# Shaping a minibinder for a Leifsonia DUF3562 protein

The surface this binder covers is made of helices and a stretch of loop, with charged and nonpolar side chains intermingled. It belongs to a DUF3562 domain-containing protein from Leifsonia.

Target sequence: MSDDRQNANEEDLAVEHAAERLAERFPDVPRDHIDALVEKHHEGFDGAPVRDFVPVLIEHDVKRELNARERTD

Starting minibinder, 87 residues: SPLGSEAAAEEERLLQRILREQHREALRALRKSLRRFRRNPKAVDAAQLRAGLEAIEDNRREARGRLKRRYRKLIREVEELIRAVEN

Co-folded model of the target and the binder:
């Protein structure tokens, strides 16, 4: 496991970049809604011992959730 | 809704350029992580690697051309690491 402080900063930047990609992919979804979903899923990884995949998992999970909501509307 | 052929074509080109750059960024980050994990495989959680594989496979399905092949190589390397961690 790498240096905790450097990994936390890199993780936060990668999560923000994931939110930006999601906003570009779902332009009809308000940005603050995307940010809220990203934060919700990010909090779900609190305490996870390996964090290197957290940003890609958040993007994957939010993408799945947004696609599922579109289907039920 | 995509009306008008010229506007729809331009939107598609922009989307594909954005997706290509996003995949390049993701691949760079994931390869850095893989190098770090290889240096210390005993600190790596196999369950987290498996969850990461699921997300990486989703990226591979979306990617095109050379980027898709880069994801396939990355997937094989992560699978090798999982086997090493579990042995």
């Amino acid at each position: 496991m790498s240096d905790d402080r450097q990994n936390a900063n890199e993780e936060d930047l990668a999560v923000e970049h994931a939110a930006e990609r999601l906003a570009e992919r779902f332009p009809d979804v308000p940005r603050d809604h995307i940010d809220a979903l990203v934060e919700k899923h990010h909090e779900g990884f609190d305490g996870a011992p390996v964090r290197d995949f957290v940003p890609v998992l958040i993007e994957h999970d939010v993408k799945r959730e947004l696609n599922a909501r579109e289907r039920t509307d | 809704s995509p009306l008008g052929s010229e506007a729809a074509a331009e939107e598609e080109r922009l989307l594909q350029r954005i997706l290509r750059e996003q995949h390049r960024e993701a691949l760079r980050a994931l390869r850095k992580s893989l190098r770090r994990f290889r240096r210390n495989p005993k600190a790596v959680d196999a369950a987290q690697l498996r969850a990461g594989l699921e997300a990486i496979e989703d990226n591979r399905r979306e990617a095109r051309g050379r980027l898709k092949r880069r994801y396939r190589k990355l997937i094989r390397e992560v699978e090798e690491l999982i086997r090493a961690v579990e042995n």

Every verdict on binding here is computed from a predicted structure, and nothing is measured. Each step makes one or more replacements in the best binder so far, called the reference.

## Leu49Val

Does Leu49Val disrupt the binder's association with the target?

No, predicted association is about the same. The replacement shortens a nonpolar side chain in the binder's second helix, but neither version can be placed reliably on the target, so there are no contacts to compare. The starting design remains the reference.

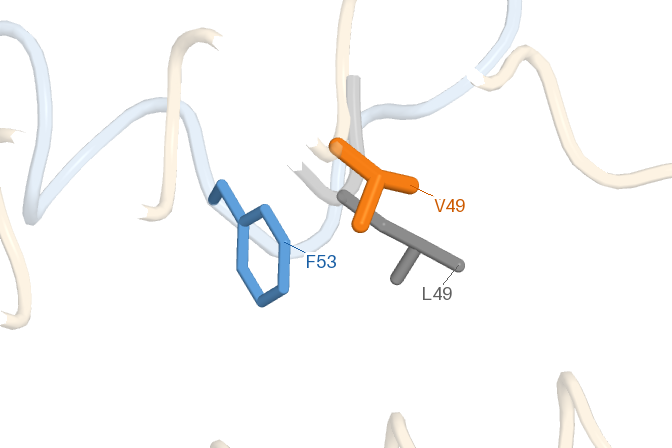
Leu49Val near target Phe53, with the old side chain gray, the new one orange and the target blue. Throughout, dashed lines are the polar contacts of just the one model drawn; the text follows the consensus of the predictions, so the two can differ.

## Gln48Arg and Asp58Asn

Do Gln48Arg and Asp58Asn leave affinity intact?

No, predicted affinity drops. Together they make the second helix more positive. The placement is still uncertain and neither replacement can be singled out, so both are dropped without a structural explanation.

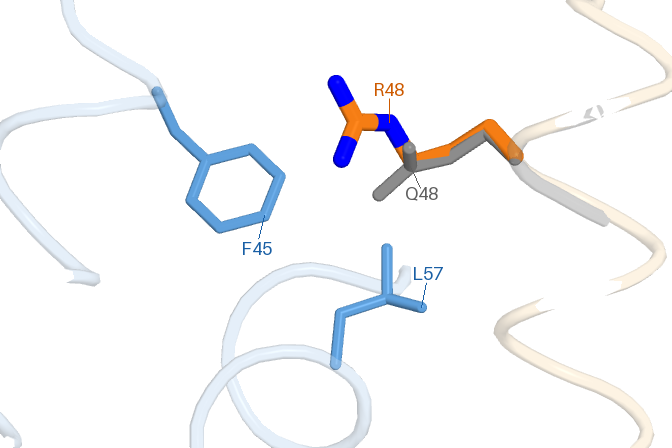
Gln48Arg with target Phe45 and Leu57, the old binder overlaid on the new pose.

## Asp45Phe

Were the binder to carry Asp45Phe, how would it fare?

Likely worse than the reference, the prediction says. A small acid in the second helix becomes a bulky aromatic residue, but with no dependable pose, contacts cannot say why this hurts. It is not kept.

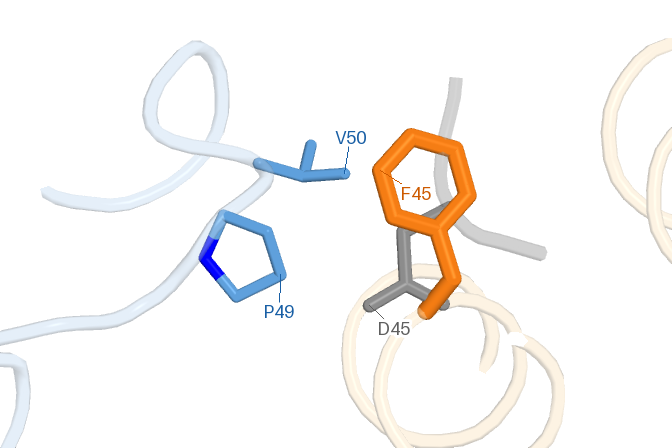
Asp45Phe beside target Pro49 and Val50.

## Phe37Met

Does Phe37Met weaken or strengthen binding?

It strengthens predicted binding. The binder now takes up a well-defined position, with Met37 of its first helix against target Asp52 and Phe53. Flexible methionine may fit this loop more easily than a rigid ring does. This design becomes the reference.

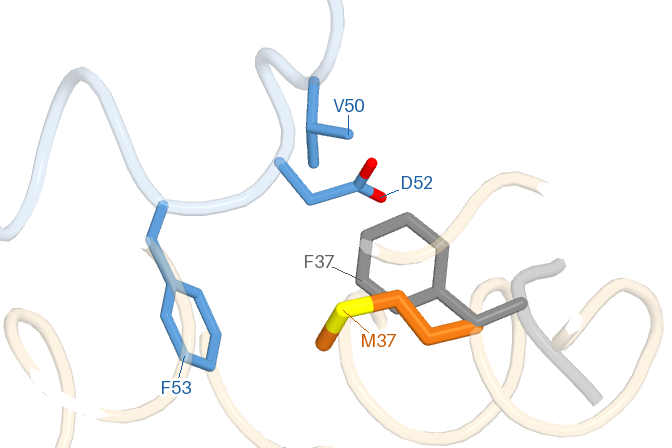
Phe37Met with target Val50, Asp52 and Phe53.

## Arg31Lys

What is the effect of Arg31Lys on binding?

Neutral, as modelled. Both side chains are positive, and neither makes lasting contact with the target from this spot on the first helix. The reference keeps Arg31.

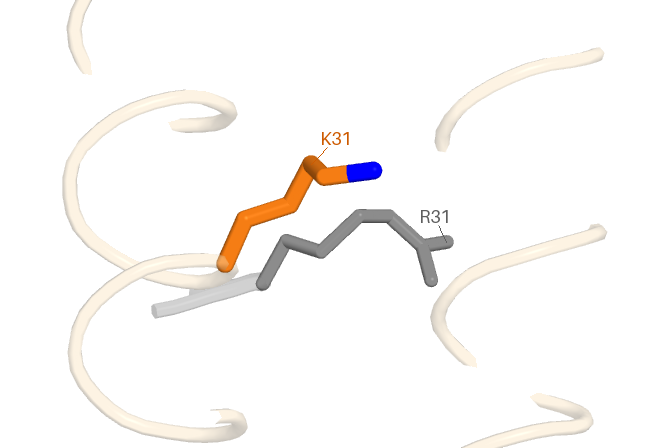
Arg31Lys, with no target residue near enough to draw.

## Leu14Lys and Ala55Val

How do Leu14Lys and Ala55Val change affinity?

They are expected to raise it. In the second helix, Ala55 rests on target His60, while the larger valine also reaches target Val56. Position 14, in the first helix, has no persistent contact before or after. Elsewhere, binder Gln48 meets target Phe53 as binder Ile56 leaves it, and binder Leu19 parts from target Arg25.

Valine's added nonpolar contact is a plausible cause, though the pair is never separated. Both replacements are carried forward.

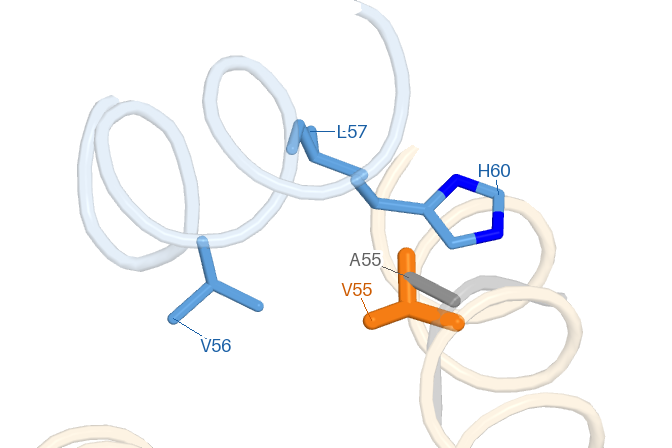
Ala55Val with target Val56, Leu57 and His60.

## Ser33Ala

Does Ser33Ala disrupt association?

No, it is predicted to promote it. Ser33, in the first helix, hydrogen-bonds to the backbone of target Asp52 and lies against that residue and Phe53. Alanine gives up the bond but retains both packing contacts. Its stronger preference for helices, or the lower cost of burying it, may outweigh the loss. Ala33 joins the reference.

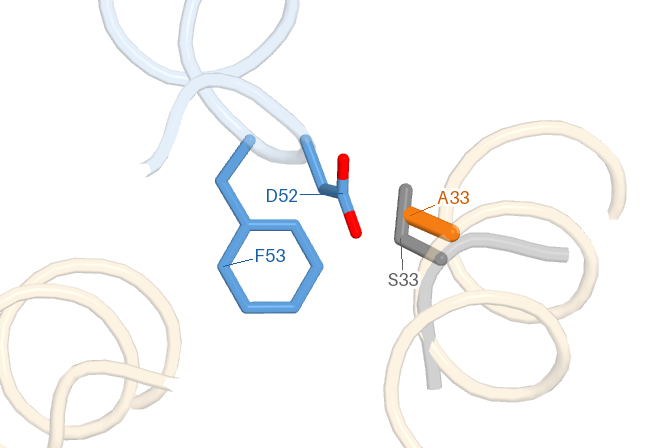
Ser33Ala beside target Asp52 and Phe53.

## Asp45Leu

Does Asp45Leu leave affinity as it was?

No, computed affinity actually increases, and greatly. Both residues touch target Val50 from the second helix, but leucine offers it a nonpolar partner in place of a charge. Since phenylalanine hurt here earlier, shape or the surrounding design probably matters too.

The binder also shifts. Its Lys14 hydrogen-bonds to the backbone of target Glu24, its Arg17 forms a salt bridge with that glutamate, and its Ile18 settles against target Arg21. Binder Gln22 loses hydrogen bonds to target Arg21, Glu24 and Arg25. This is the new reference.

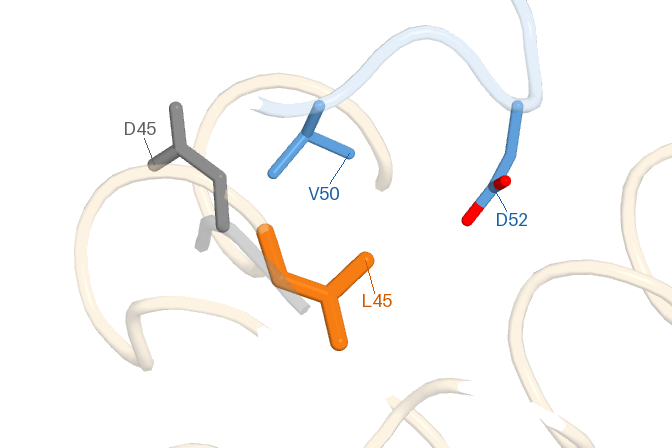
Asp45Leu with target Val50 and Asp52.

## Ala33Ser and Gly52Ala

How would a binder carrying Ala33Ser and Gly52Ala fare?

Likely far worse than the reference, by prediction. Position 33 contacts target Asp52 either way. In the second helix, Gly52 only grazes target Phe53 and Leu57, whereas alanine presses on Phe53. Binder Gln48, Ala51 and Asp58 lose their packing against target Arg51, Leu57 and His60, respectively. Serine undoes an earlier gain, but this step alone cannot divide the blame. Neither replacement is kept.

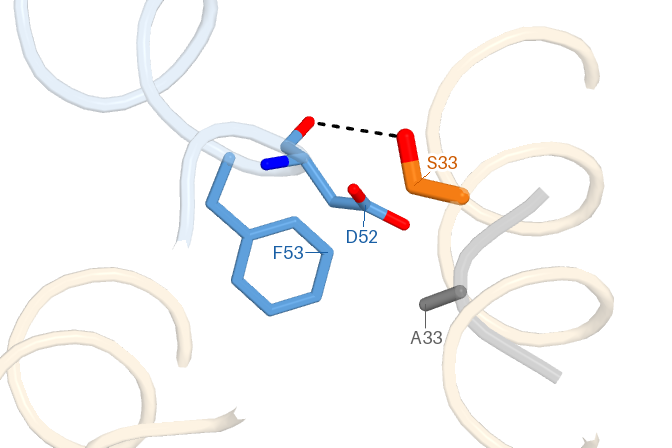
Ala33Ser with target Asp52 and Phe53, the old binder overlaid on the new pose.

## Glu62Asp

Does Glu62Asp weaken or strengthen binding?

It weakens modelled binding. Glu62, in the second helix, forms salt bridges with target Arg25 and Lys63. Aspartate has the same charge but holds neither, presumably because it is a carbon shorter. Binder Asp58 also stops resting on target His60. Glu62 stays.

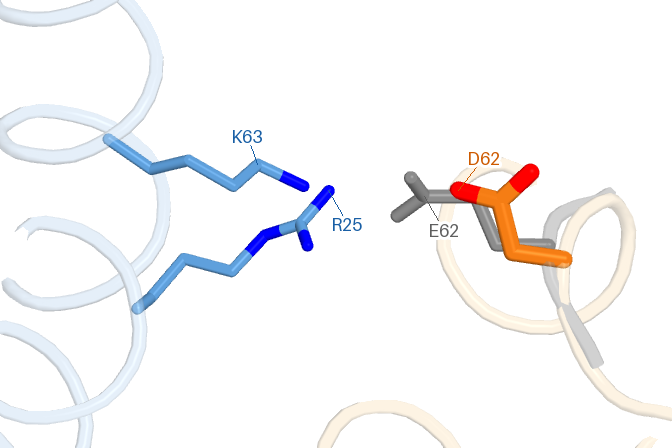
Glu62Asp with target Arg25 and Lys63.

## Leu49Tyr

What does Leu49Tyr do to binding?

The predicted effect is negative, and strongly so. Leu49 sits against target Phe53. Tyrosine keeps that contact, reaches target Val50 and hydrogen-bonds to target Asp52, while binder Leu30, Ala33 and Arg36 gain packing on the same loop. However, binder Glu21 loses its salt bridge and packing with target Arg21, and binder Gln22 its hydrogen bond to target Glu59. The larger ring may favor the loop at the expense of the target's helices. Leucine is retained.

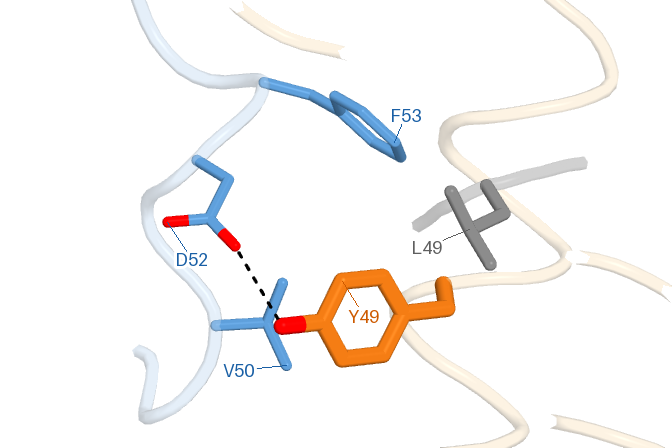
Leu49Tyr with target Val50, Asp52 and Phe53.

## Ala29Ser

How does Ala29Ser change affinity?

It is expected to lower it sharply. Ala29, in the first helix, rests on target Phe53, and with serine the binder can no longer be placed reliably. A polar hydroxyl may be poorly tolerated against that ring. The reference stands.

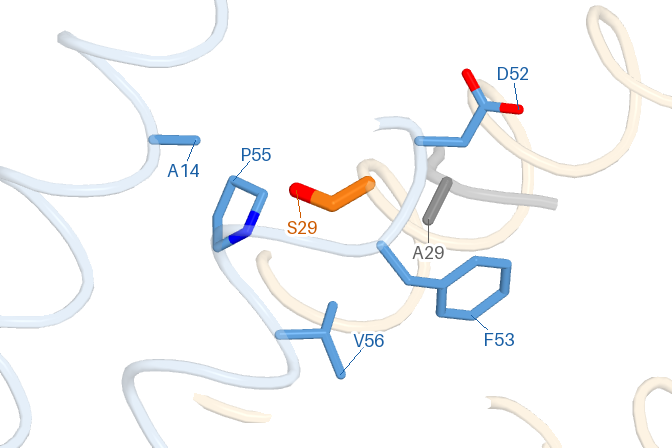
Ala29Ser overlaid on the earlier pose, near target Ala14, Asp52, Phe53, Pro55 and Val56.

## Gly52Ala

Does Gly52Ala alone disrupt association?

No, computed association is essentially unaffected. Alanine leans on target Phe53, which glycine only brushes, while binder Gln48 and Asp58 lose packing on target Arg51 and His60. The large loss from the earlier pair therefore seems due to Ala33Ser, alone or in combination. The reference keeps Gly52.

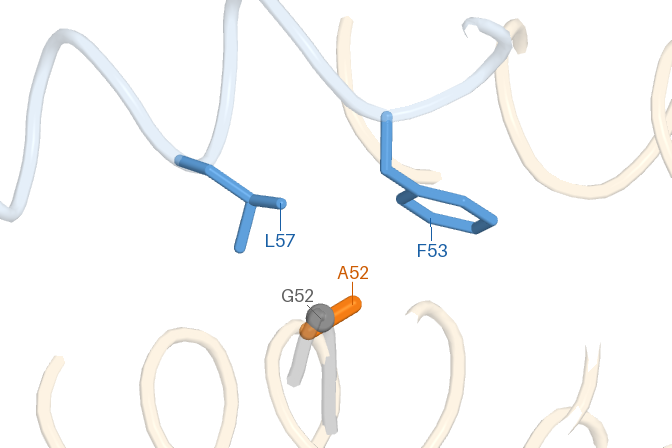
Gly52Ala beside target Phe53 and Leu57.

## Ala26Leu and Gln48Arg

Do Ala26Leu and Gln48Arg leave affinity intact?

No, predicted affinity falls. In the first helix, Leu26 packs against target Phe53 and Val56, which alanine scarcely reaches. Binder Gln48 hydrogen-bonds to the target backbone at Val50, Asp52 and Phe53 and nestles against Val50, Arg51 and Phe53. Arginine instead bonds to the backbone of target Pro49 and Val50 and packs only with Val50. The salt bridge from binder Asp58 to target Lys63 also goes.

Glutamine's amide both donates and accepts hydrogen bonds, which may suit this loop better, but arginine is never tested alone. Both replacements are discarded.

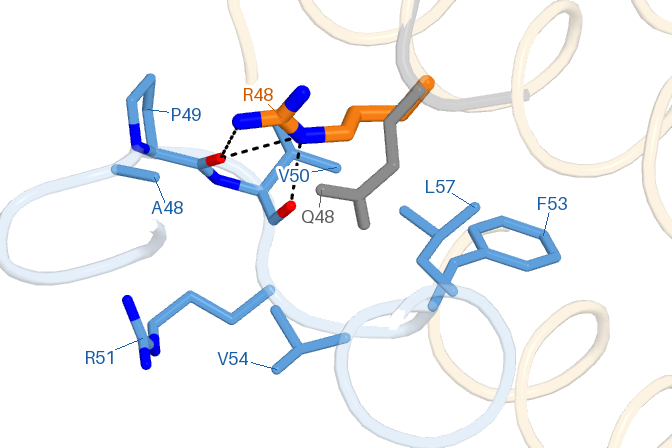
Gln48Arg among target residues including Pro49, Val50, Arg51 and Phe53.

## Ala33Pro

Were the binder to carry Ala33Pro, how would it compare?

It is predicted to fare far worse than the reference. Alanine touches target Asp52, while the proline variant has no trustworthy placement. Proline lacks the backbone hydrogen a helix relies on and probably distorts this one. Ala33 stays.

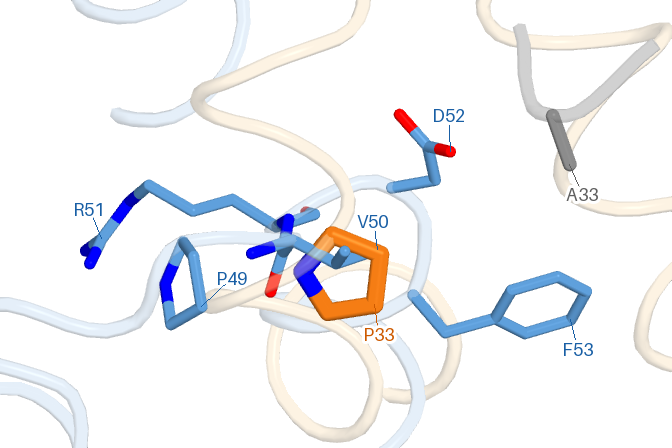
Ala33Pro overlaid on the earlier pose, beside target Pro49 through Phe53.

## Ile18Arg

Does Ile18Arg weaken or strengthen binding?

It greatly weakens predicted binding. Ile18, in the first helix, lies against target Arg21 and Arg25. Arginine keeps these contacts and adds a salt bridge to target Glu24, but brings its positive charge close to Arg25. Binder Lys14 loses its hydrogen bond to target Glu24, and binder Asp58 loses its packing on target His60 and its salt bridge to target Lys63. Repulsion and these losses plausibly outweigh the new pairing, and isoleucine remains.

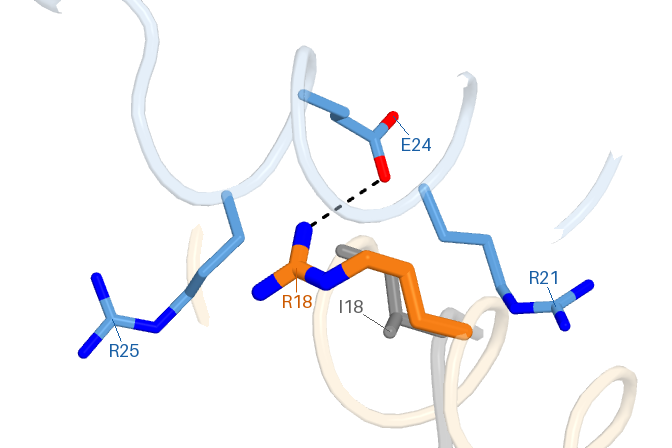
Ile18Arg with target Arg21, Glu24 and Arg25.

## Ala29Gly

What is the effect of Ala29Gly on binding, in brief?

Strongly negative, as computed. Removing alanine's methyl group removes its contact with target Phe53. Binder Ile18 also leaves target Arg25, and binder Glu62 loses its salt bridge to target Lys63. Glycine may both leave a gap and loosen the helix. It is not adopted.

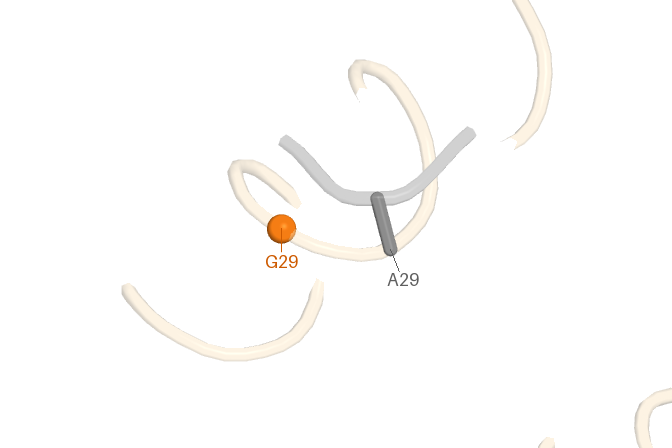
Ala29Gly, the old binder overlaid on the new pose, with no target residue near enough to draw.

## Which design comes out ahead?

The best design carries Leu14Lys, Ser33Ala, Phe37Met, Asp45Leu and Ala55Val. Its interface is modelled with confidence, and it is predicted to bind far better than the start.

Its sequence: SPLGSEAAAEEERKLQRILREQHREALRALRKALRRMRRNPKAVLAAQLRAGLEVIEDNRREARGRLKRRYRKLIREVEELIRAVEN

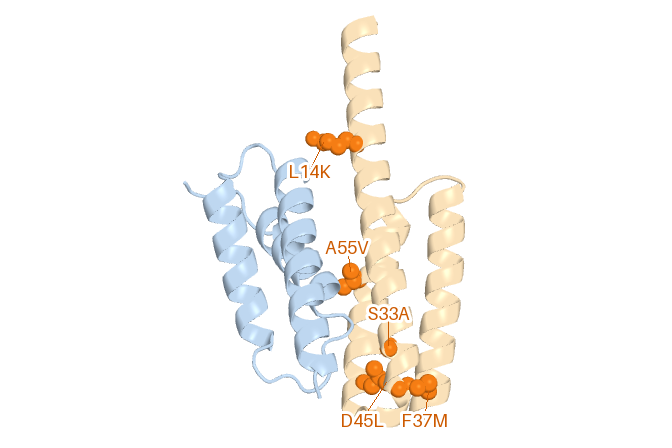
The whole complex, with the target pale blue, the binder pale orange and the side chains changed from the start as orange spheres.

## What does this target want from a binder?

The predictions favor a close fit around the target loop from Pro49 to Phe53. On the binder, that means alanine at 29 and 33, leucine at 45 and 49, and probably glutamine at 48 to bond with the loop's backbone. Met37 helps when introduced, although it is not among the final contacts. Binder Val55, gained together with Lys14, covers target Val56 and His60.

Along the target's helices, they favor complementary charges with enough reach: binder Glu62 with target Arg25 and Lys63, accompanied by binder Arg17, Glu21 and Asp58 with target Glu24, Arg21 and Lys63, respectively. Binder position 18 does better with nonpolar isoleucine than with arginine.

They disfavor serine or glycine at binder position 29, serine or proline at 33, tyrosine at 49 and the shorter acid at 62. A new contact is no guarantee of better predicted binding when others are lost across the interface.